Mutating a minibinder against an Actinomycetota oxidoreductase

A tryptophan lies on a strand of the target, offering its broad aromatic ring near several acidic side chains. The target is a deazaflavin-dependent oxidoreductase of the nitroreductase family, from Actinomycetota, and its partner is a 77-residue helical minibinder. Every structure and outcome here is computed rather than measured.

Target sequence: MSWLTPFTDVECCDIVTVGRKSGQPRKTELWFGVVGDTLILVSGTGHSDWRENLLANASVDVHIEGNVRSGTARLVTDADERRAFGDVMAAKYDWEGDPSIGLTRHAWCYEVPVVAISNWG

Starting binder: ASREEIERLIRIIEMTYRRLLRVLRRSPEEVAATQFDPPAYPGKQPGETPEEYKAALIEAIIRRLIELIEKLIRLLQ

The first variant combines Arg11Lys, Asp37Leu and Leu68Arg. Binder Arg11, in helix 1, and Leu68, in helix 3, graze target Asp9 and Asp94 respectively. Asp37, in the binder's loop, hydrogen-bonds to target Ser48, Trp50 and nearby backbone. Predicted binding goes down. Lys11 and Arg68 form salt bridges with those aspartates, but Leu37 only rests against target Leu30. Losing the hydrogen bonds probably outweighs the new charge pairs, and the starting design stays.

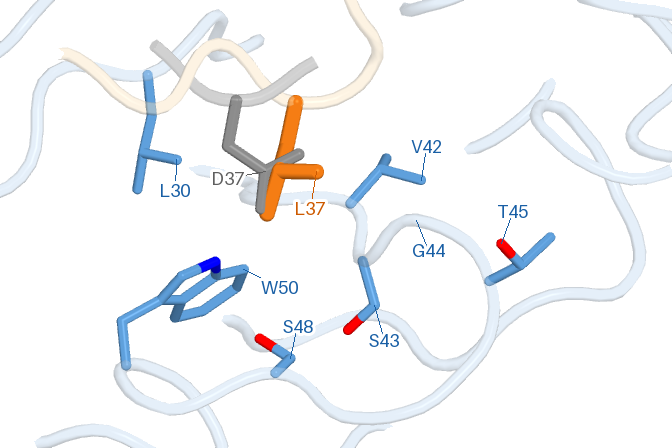
Asp37Leu, with the old side chain gray, the new one orange, and target residues including Leu30, Ser48 and Trp50 blue. In every panel, a dashed line is a polar contact in that particular model; only those that persist from model to model count as bonds in the text.

Next come Arg8Ser, Arg22Met and Asp37Phe. In helix 1, Arg8 hydrogen-bonds to the backbone of target Ala90 and Ala91, while Arg22 pairs with target Glu11 and Glu29. This variant is a far weaker predicted binder. It has no reliable placement, so new contacts cannot be read, though all three mutations remove charged groups that had partners.

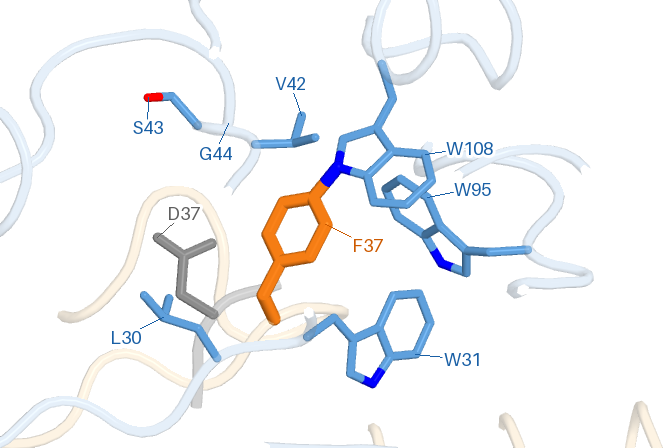
Asp37Phe among target residues including Trp31, Gly44 and Trp95.

Arg19Ala and Arg22Ser remove helix 1 salt bridges to target Glu11, while Phe36Trp enlarges a loop residue lying against target Cys12, Glu29 and Trp31. Computationally, this binder compares favorably with the running best and replaces it. Ala19 still touches target Glu11, Ser22 has no steady partner, and Trp36 keeps only target Glu29. Binder Gln35 gains a backbone hydrogen bond with target Lys27, and Met15 reaches target Asp9 and Tyr93, although binder Asp37 loses some contacts. The gain may come from the interface settling differently.

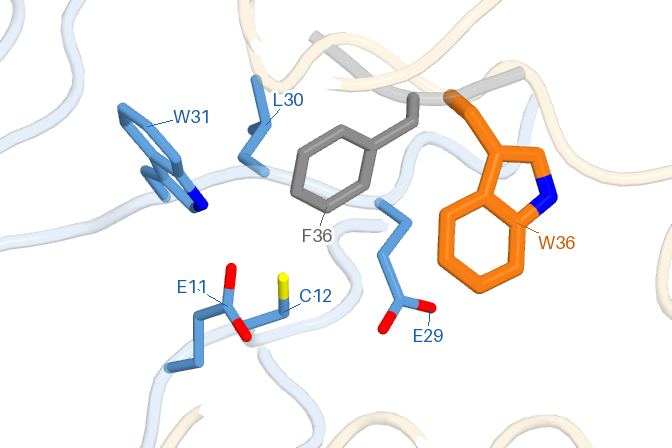
Phe36Trp beside target Cys12, Glu29 and Trp31.

Glu30Asn, Asp37Ser and Pro38Tyr follow. Glu30, in helix 2, brushes target Lys27, Asp37 still bonds to target Glu29, Gly44 and Trp50, and Pro38 now sits against target Leu30 and Trp31. The modelled complex appears far less stable than the running best, with no dependable geometry. Tyrosine may be too large at position 38, but its effect is not isolated.

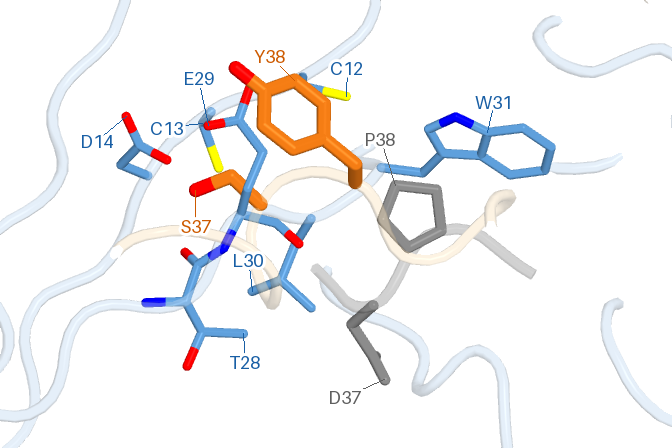
Asp37Ser and Pro38Tyr laid onto the earlier pose, near target Glu29, Leu30 and Trp31.

Another variant carries Met15Ser, Glu30Asp and Gln35Ser. Met15 extends from helix 1 to target Asp9, Glu11, Lys92 and Tyr93, while the loop's Gln35 pairs its backbone with target Lys27 and Glu29. Swapped into the running best, these changes severely impair predicted binding. Ser35 preserves the pairing, but Ser15 reaches only target Val10 and the Glu11 backbone, and binder Arg8 loses contacts. Loss of methionine's long, flexible packing surface is a likely cause.

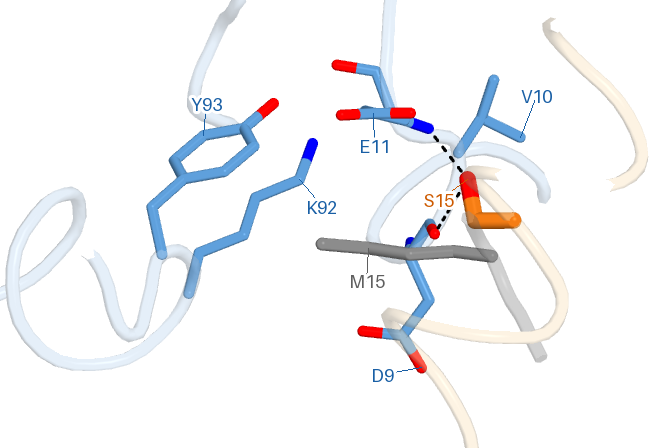
Met15Ser with target Asp9, Val10, Glu11, Lys92 and Tyr93.

Met15Ile and Glu30Ala revisit those positions, together with Pro39Val. The loop's Pro39 now nestles among target Trp31, Gly44, Trp95 and Trp108, where binder Pro38 sat at the start. Predicted binding falls sharply, and the binder's position becomes uncertain. Isoleucine and valine are both hydrophobic, which suggests that shape matters at position 15, position 39 or both.

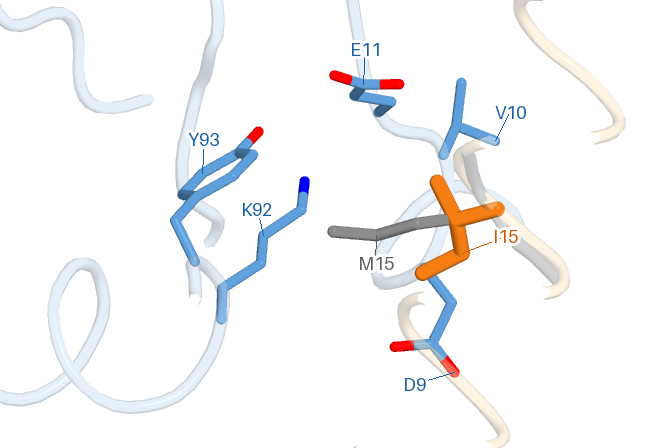
Met15Ile laid onto the earlier pose, near target Glu11, Lys92 and Tyr93.

Ile12Gln, Ala19Asn and Trp36Asn put amides where the binder touches target Asp94, Glu11 and Glu29 respectively. This variant is a stronger predicted binder and becomes the running best. From helix 1, Gln12 hydrogen-bonds to the target's Asp94 backbone and touches its Tyr93, while Asn19 hydrogen-bonds to target Glu11. Asn36 keeps its contact, and binder Arg8 loses its hydrogen bonds. Amides plausibly suit this oxygen-rich surface because they can donate hydrogen bonds to it.

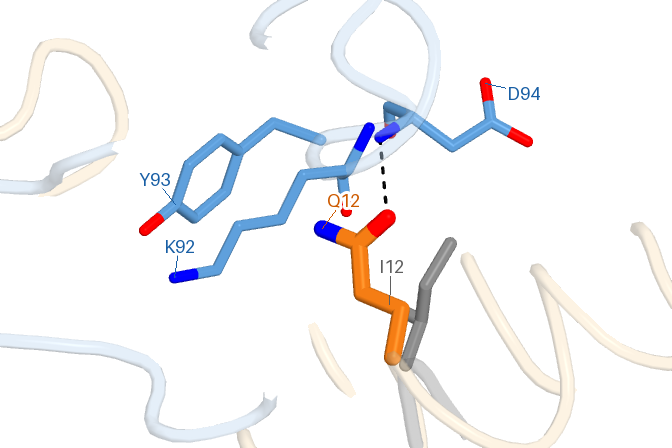
Ile12Gln beside target Lys92, Tyr93 and Asp94.

Arg8Ala, Thr16Ser and Ala40Glu alter residues resting on target Ala91, Glu11 and Trp31 respectively. Computationally, this binder compares very unfavorably with the running best. No trustworthy contacts explain why, although a carboxylate at loop position 40 would be expected to fit poorly against a tryptophan ring.

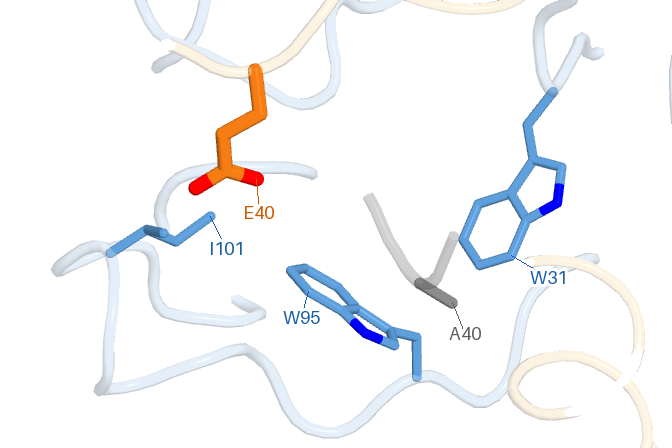
Ala40Glu laid onto the earlier pose, near target Trp31, Trp95 and Ile101.

The next mutations are Arg11Glu, Arg26Lys and Gln35Ile. Arg11 skims target Asp9, the loop's Arg26 forms a salt bridge with target Glu29, and Gln35 lies against target Thr28. The modelled complex appears much less stable and has no well-defined arrangement. Repulsion between the new glutamate and target Asp9 is one possible contributor.

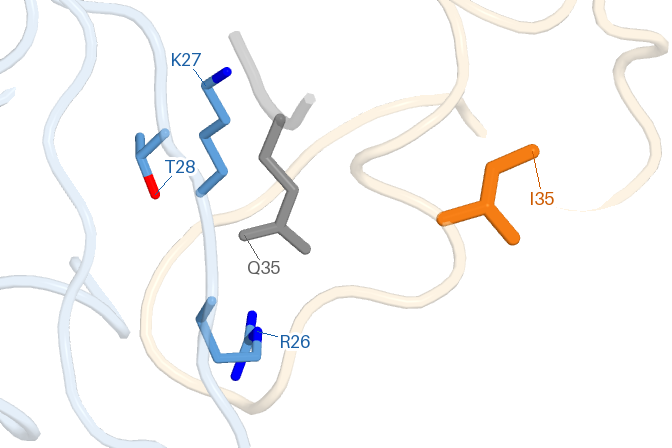
Gln35Ile laid onto the earlier pose, near target Arg26, Lys27 and Thr28.

Gln35Asn, Asp37Leu and Ala40Arg all fall in the binder's loop. Gln35 follows the target strand, Asp37 hydrogen-bonds to target Glu29, Ser43, Gly44 and Trp50, and Ala40 meets target Trp31. Together the changes greatly impair predicted binding, leaving no credible placement. Leucine's side chain cannot hydrogen-bond, and arginine may crowd the space alanine fills.

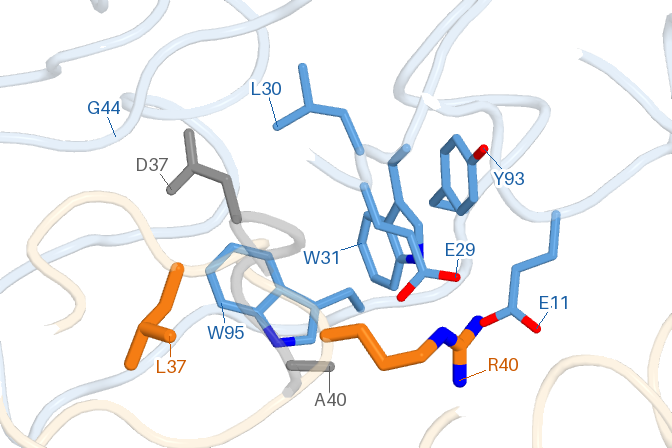
Asp37Leu and Ala40Arg near target Leu30, Trp31 and Gly44.

Arg8Tyr and Thr16Tyr put rings on helix 1 where it touches target Ala91 and Glu11, while Gln35Gly removes the side chain beside target Thr28. Predicted binding drops steeply. With the geometry unresolved, crowding by the tyrosines and extra loop flexibility from glycine are only guesses.

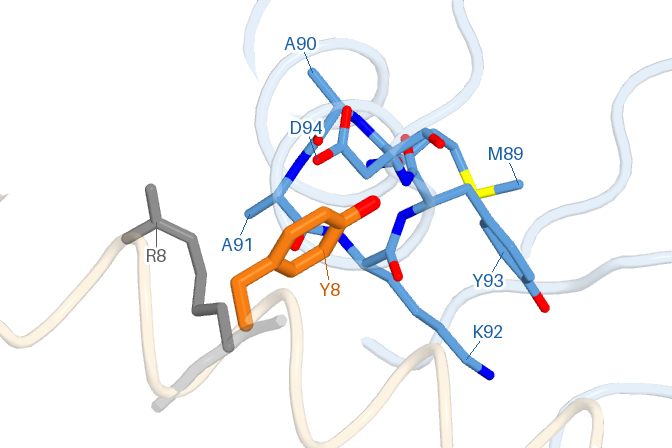
Arg8Tyr laid onto the earlier pose, near target Ala90, Ala91 and Lys92.

Asn19His, Ala33Gly and Asp37Ser change the amide bonded to target Glu11, a helix 2 residue grazing target Lys27, and the aspartate bonded to target Ser43 and Trp50. This variant is predicted to be about as effective as the running best, which is retained. Ser37 only brushes target Glu29, but His19 hydrogen-bonds to target Glu11 and Glu29 and touches its Cys12. Histidine may offset the loss, and in this setting Asp37 appears replaceable.

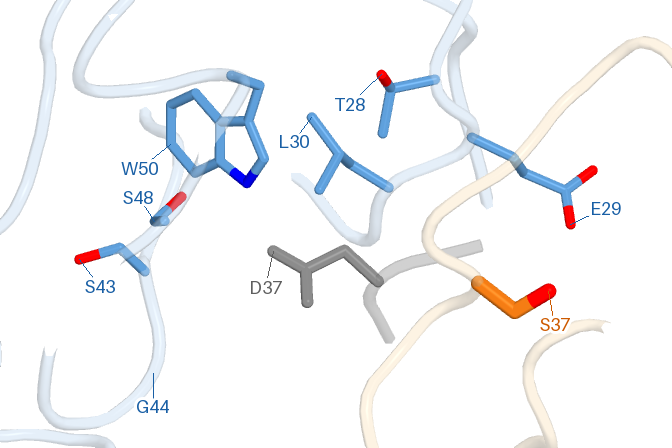
Asp37Ser with target Glu29, Ser43, Gly44 and Trp50.

Arg26Ile, Pro39Met and Ala40Lys replace a salt bridge partner of target Glu29 and the small loop residues against target Trp31. Computationally, the binder fares far worse than the running best and cannot be placed with confidence. Longer side chains may not fit among the tryptophans, and losing the salt bridge could add to the cost.

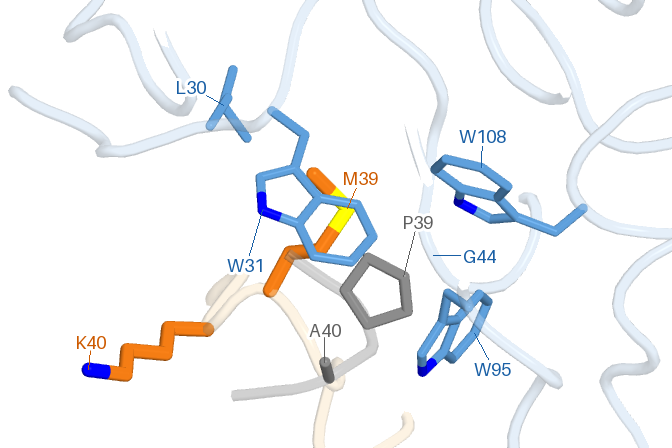
Pro39Met and Ala40Lys near target Trp31, Trp95 and Trp108.

Arg8Lys, Arg11Tyr and Ala33Leu involve modest contacts: Arg8 rests on target Ala91, and the others scarcely reach target Asp9 and Lys27. The modelled complex appears far less stable. It yields no reliable structure, and the old contacts do not explain so large a loss.

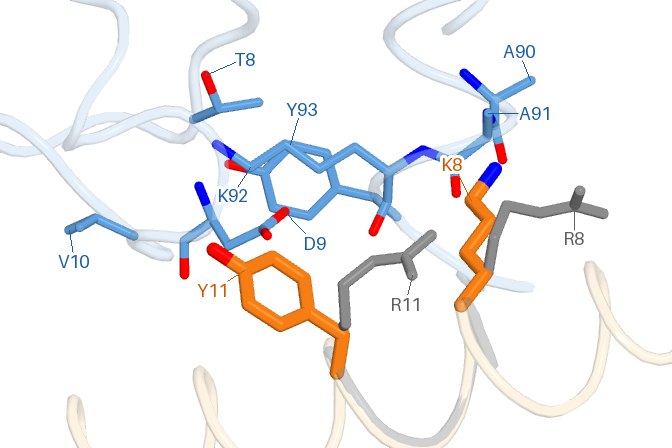
Arg8Lys and Arg11Tyr laid onto the earlier pose, near target Asp9 and Ala91.

Gln12Tyr and Met15Tyr change helix 1 residues that both touch target Tyr93, while Pro39Asn changes the proline among the target's tryptophans. These mutations strongly impair predicted binding, and no clear arrangement emerges. The rings may be too bulky, or asparagine too polar for an aromatic pocket.

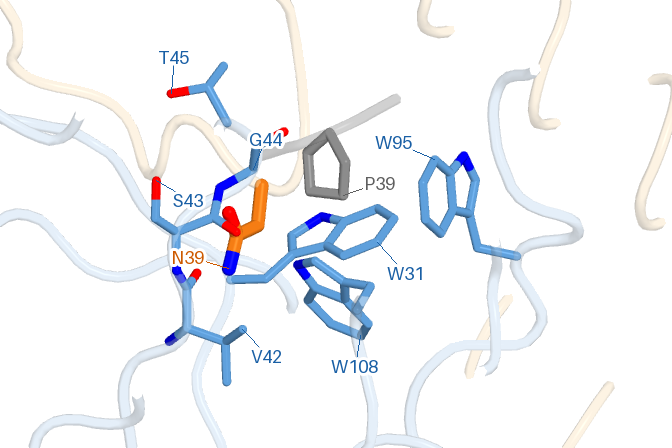
Pro39Asn laid onto the earlier pose, among target Trp31, Trp95 and Trp108.

Ser22Arg, Pro38Ala and Ala56Glu come next. Binder Ser22 and Ala56, the latter in helix 3, have no lasting target contact, while Pro38 lies against target Glu29, Leu30 and Trp31. Predicted binding goes up, and all three mutations are kept. Arg22 forms a salt bridge with target Glu29, Ala38 makes a backbone hydrogen bond with the same residue, and Glu56 has no steady target contact. Alanine has the backbone NH that proline lacks, so both new bonds plausibly help, though neither is tested alone.

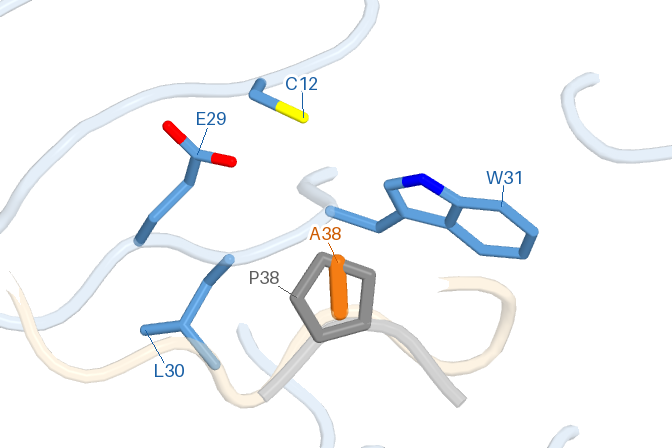
Pro38Ala beside target Cys12, Glu29, Leu30 and Trp31.

This variant is the overall best, predicted to bind far better than the start. It carries Ile12Gln, Arg19Asn, Phe36Asn, Pro38Ala and Ala56Glu, with Arg22 restored.

Final binder: ASREEIERLIRQIEMTYRNLLRVLRRSPEEVAATQNDAPAYPGKQPGETPEEYKAELIEAIIRRLIELIEKLIRLLQ

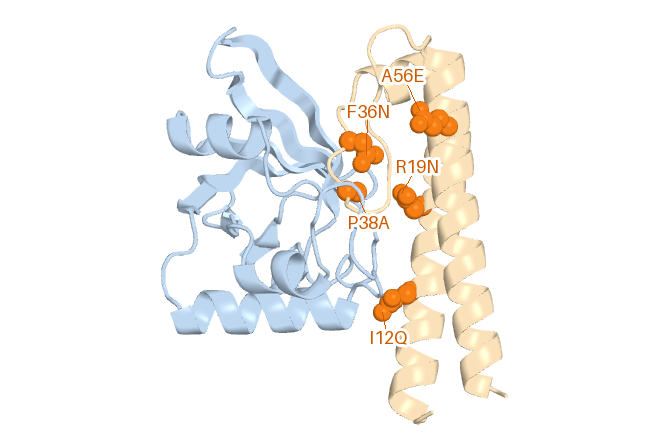
The final complex, with the target pale blue, the binder pale orange, and side chains that differ from the start as orange spheres.

The predictions favor a binder loop whose backbone, at positions 35, 37 and 38, pairs with the target strand at Lys27 and Glu29. Compact Ala38, Pro39 and Ala40 cover target Trp31, with the proline also meeting target Trp95 and Trp108. Aspartate at position 37 supplies hydrogen bonds to target Ser43, Ser48 and Trp50, although serine is tolerated in one combination.

On helix 1, they favor methionine at 15 for packing and hydrogen-bond donors at 12 and 19. Binder Arg22, Arg26, Arg64 and Lys71 complement the target's acids, including Glu11, Glu29 and Asp94. They disfavor variants with large hydrophobic residues at 37, a bulky ring at 38, long charged residues at 40, or replacements for Met15 and Pro39. Variants altering Arg8 or Gln35 also fare poorly, but because mutations always arrive in groups, each of these preferences remains an inference.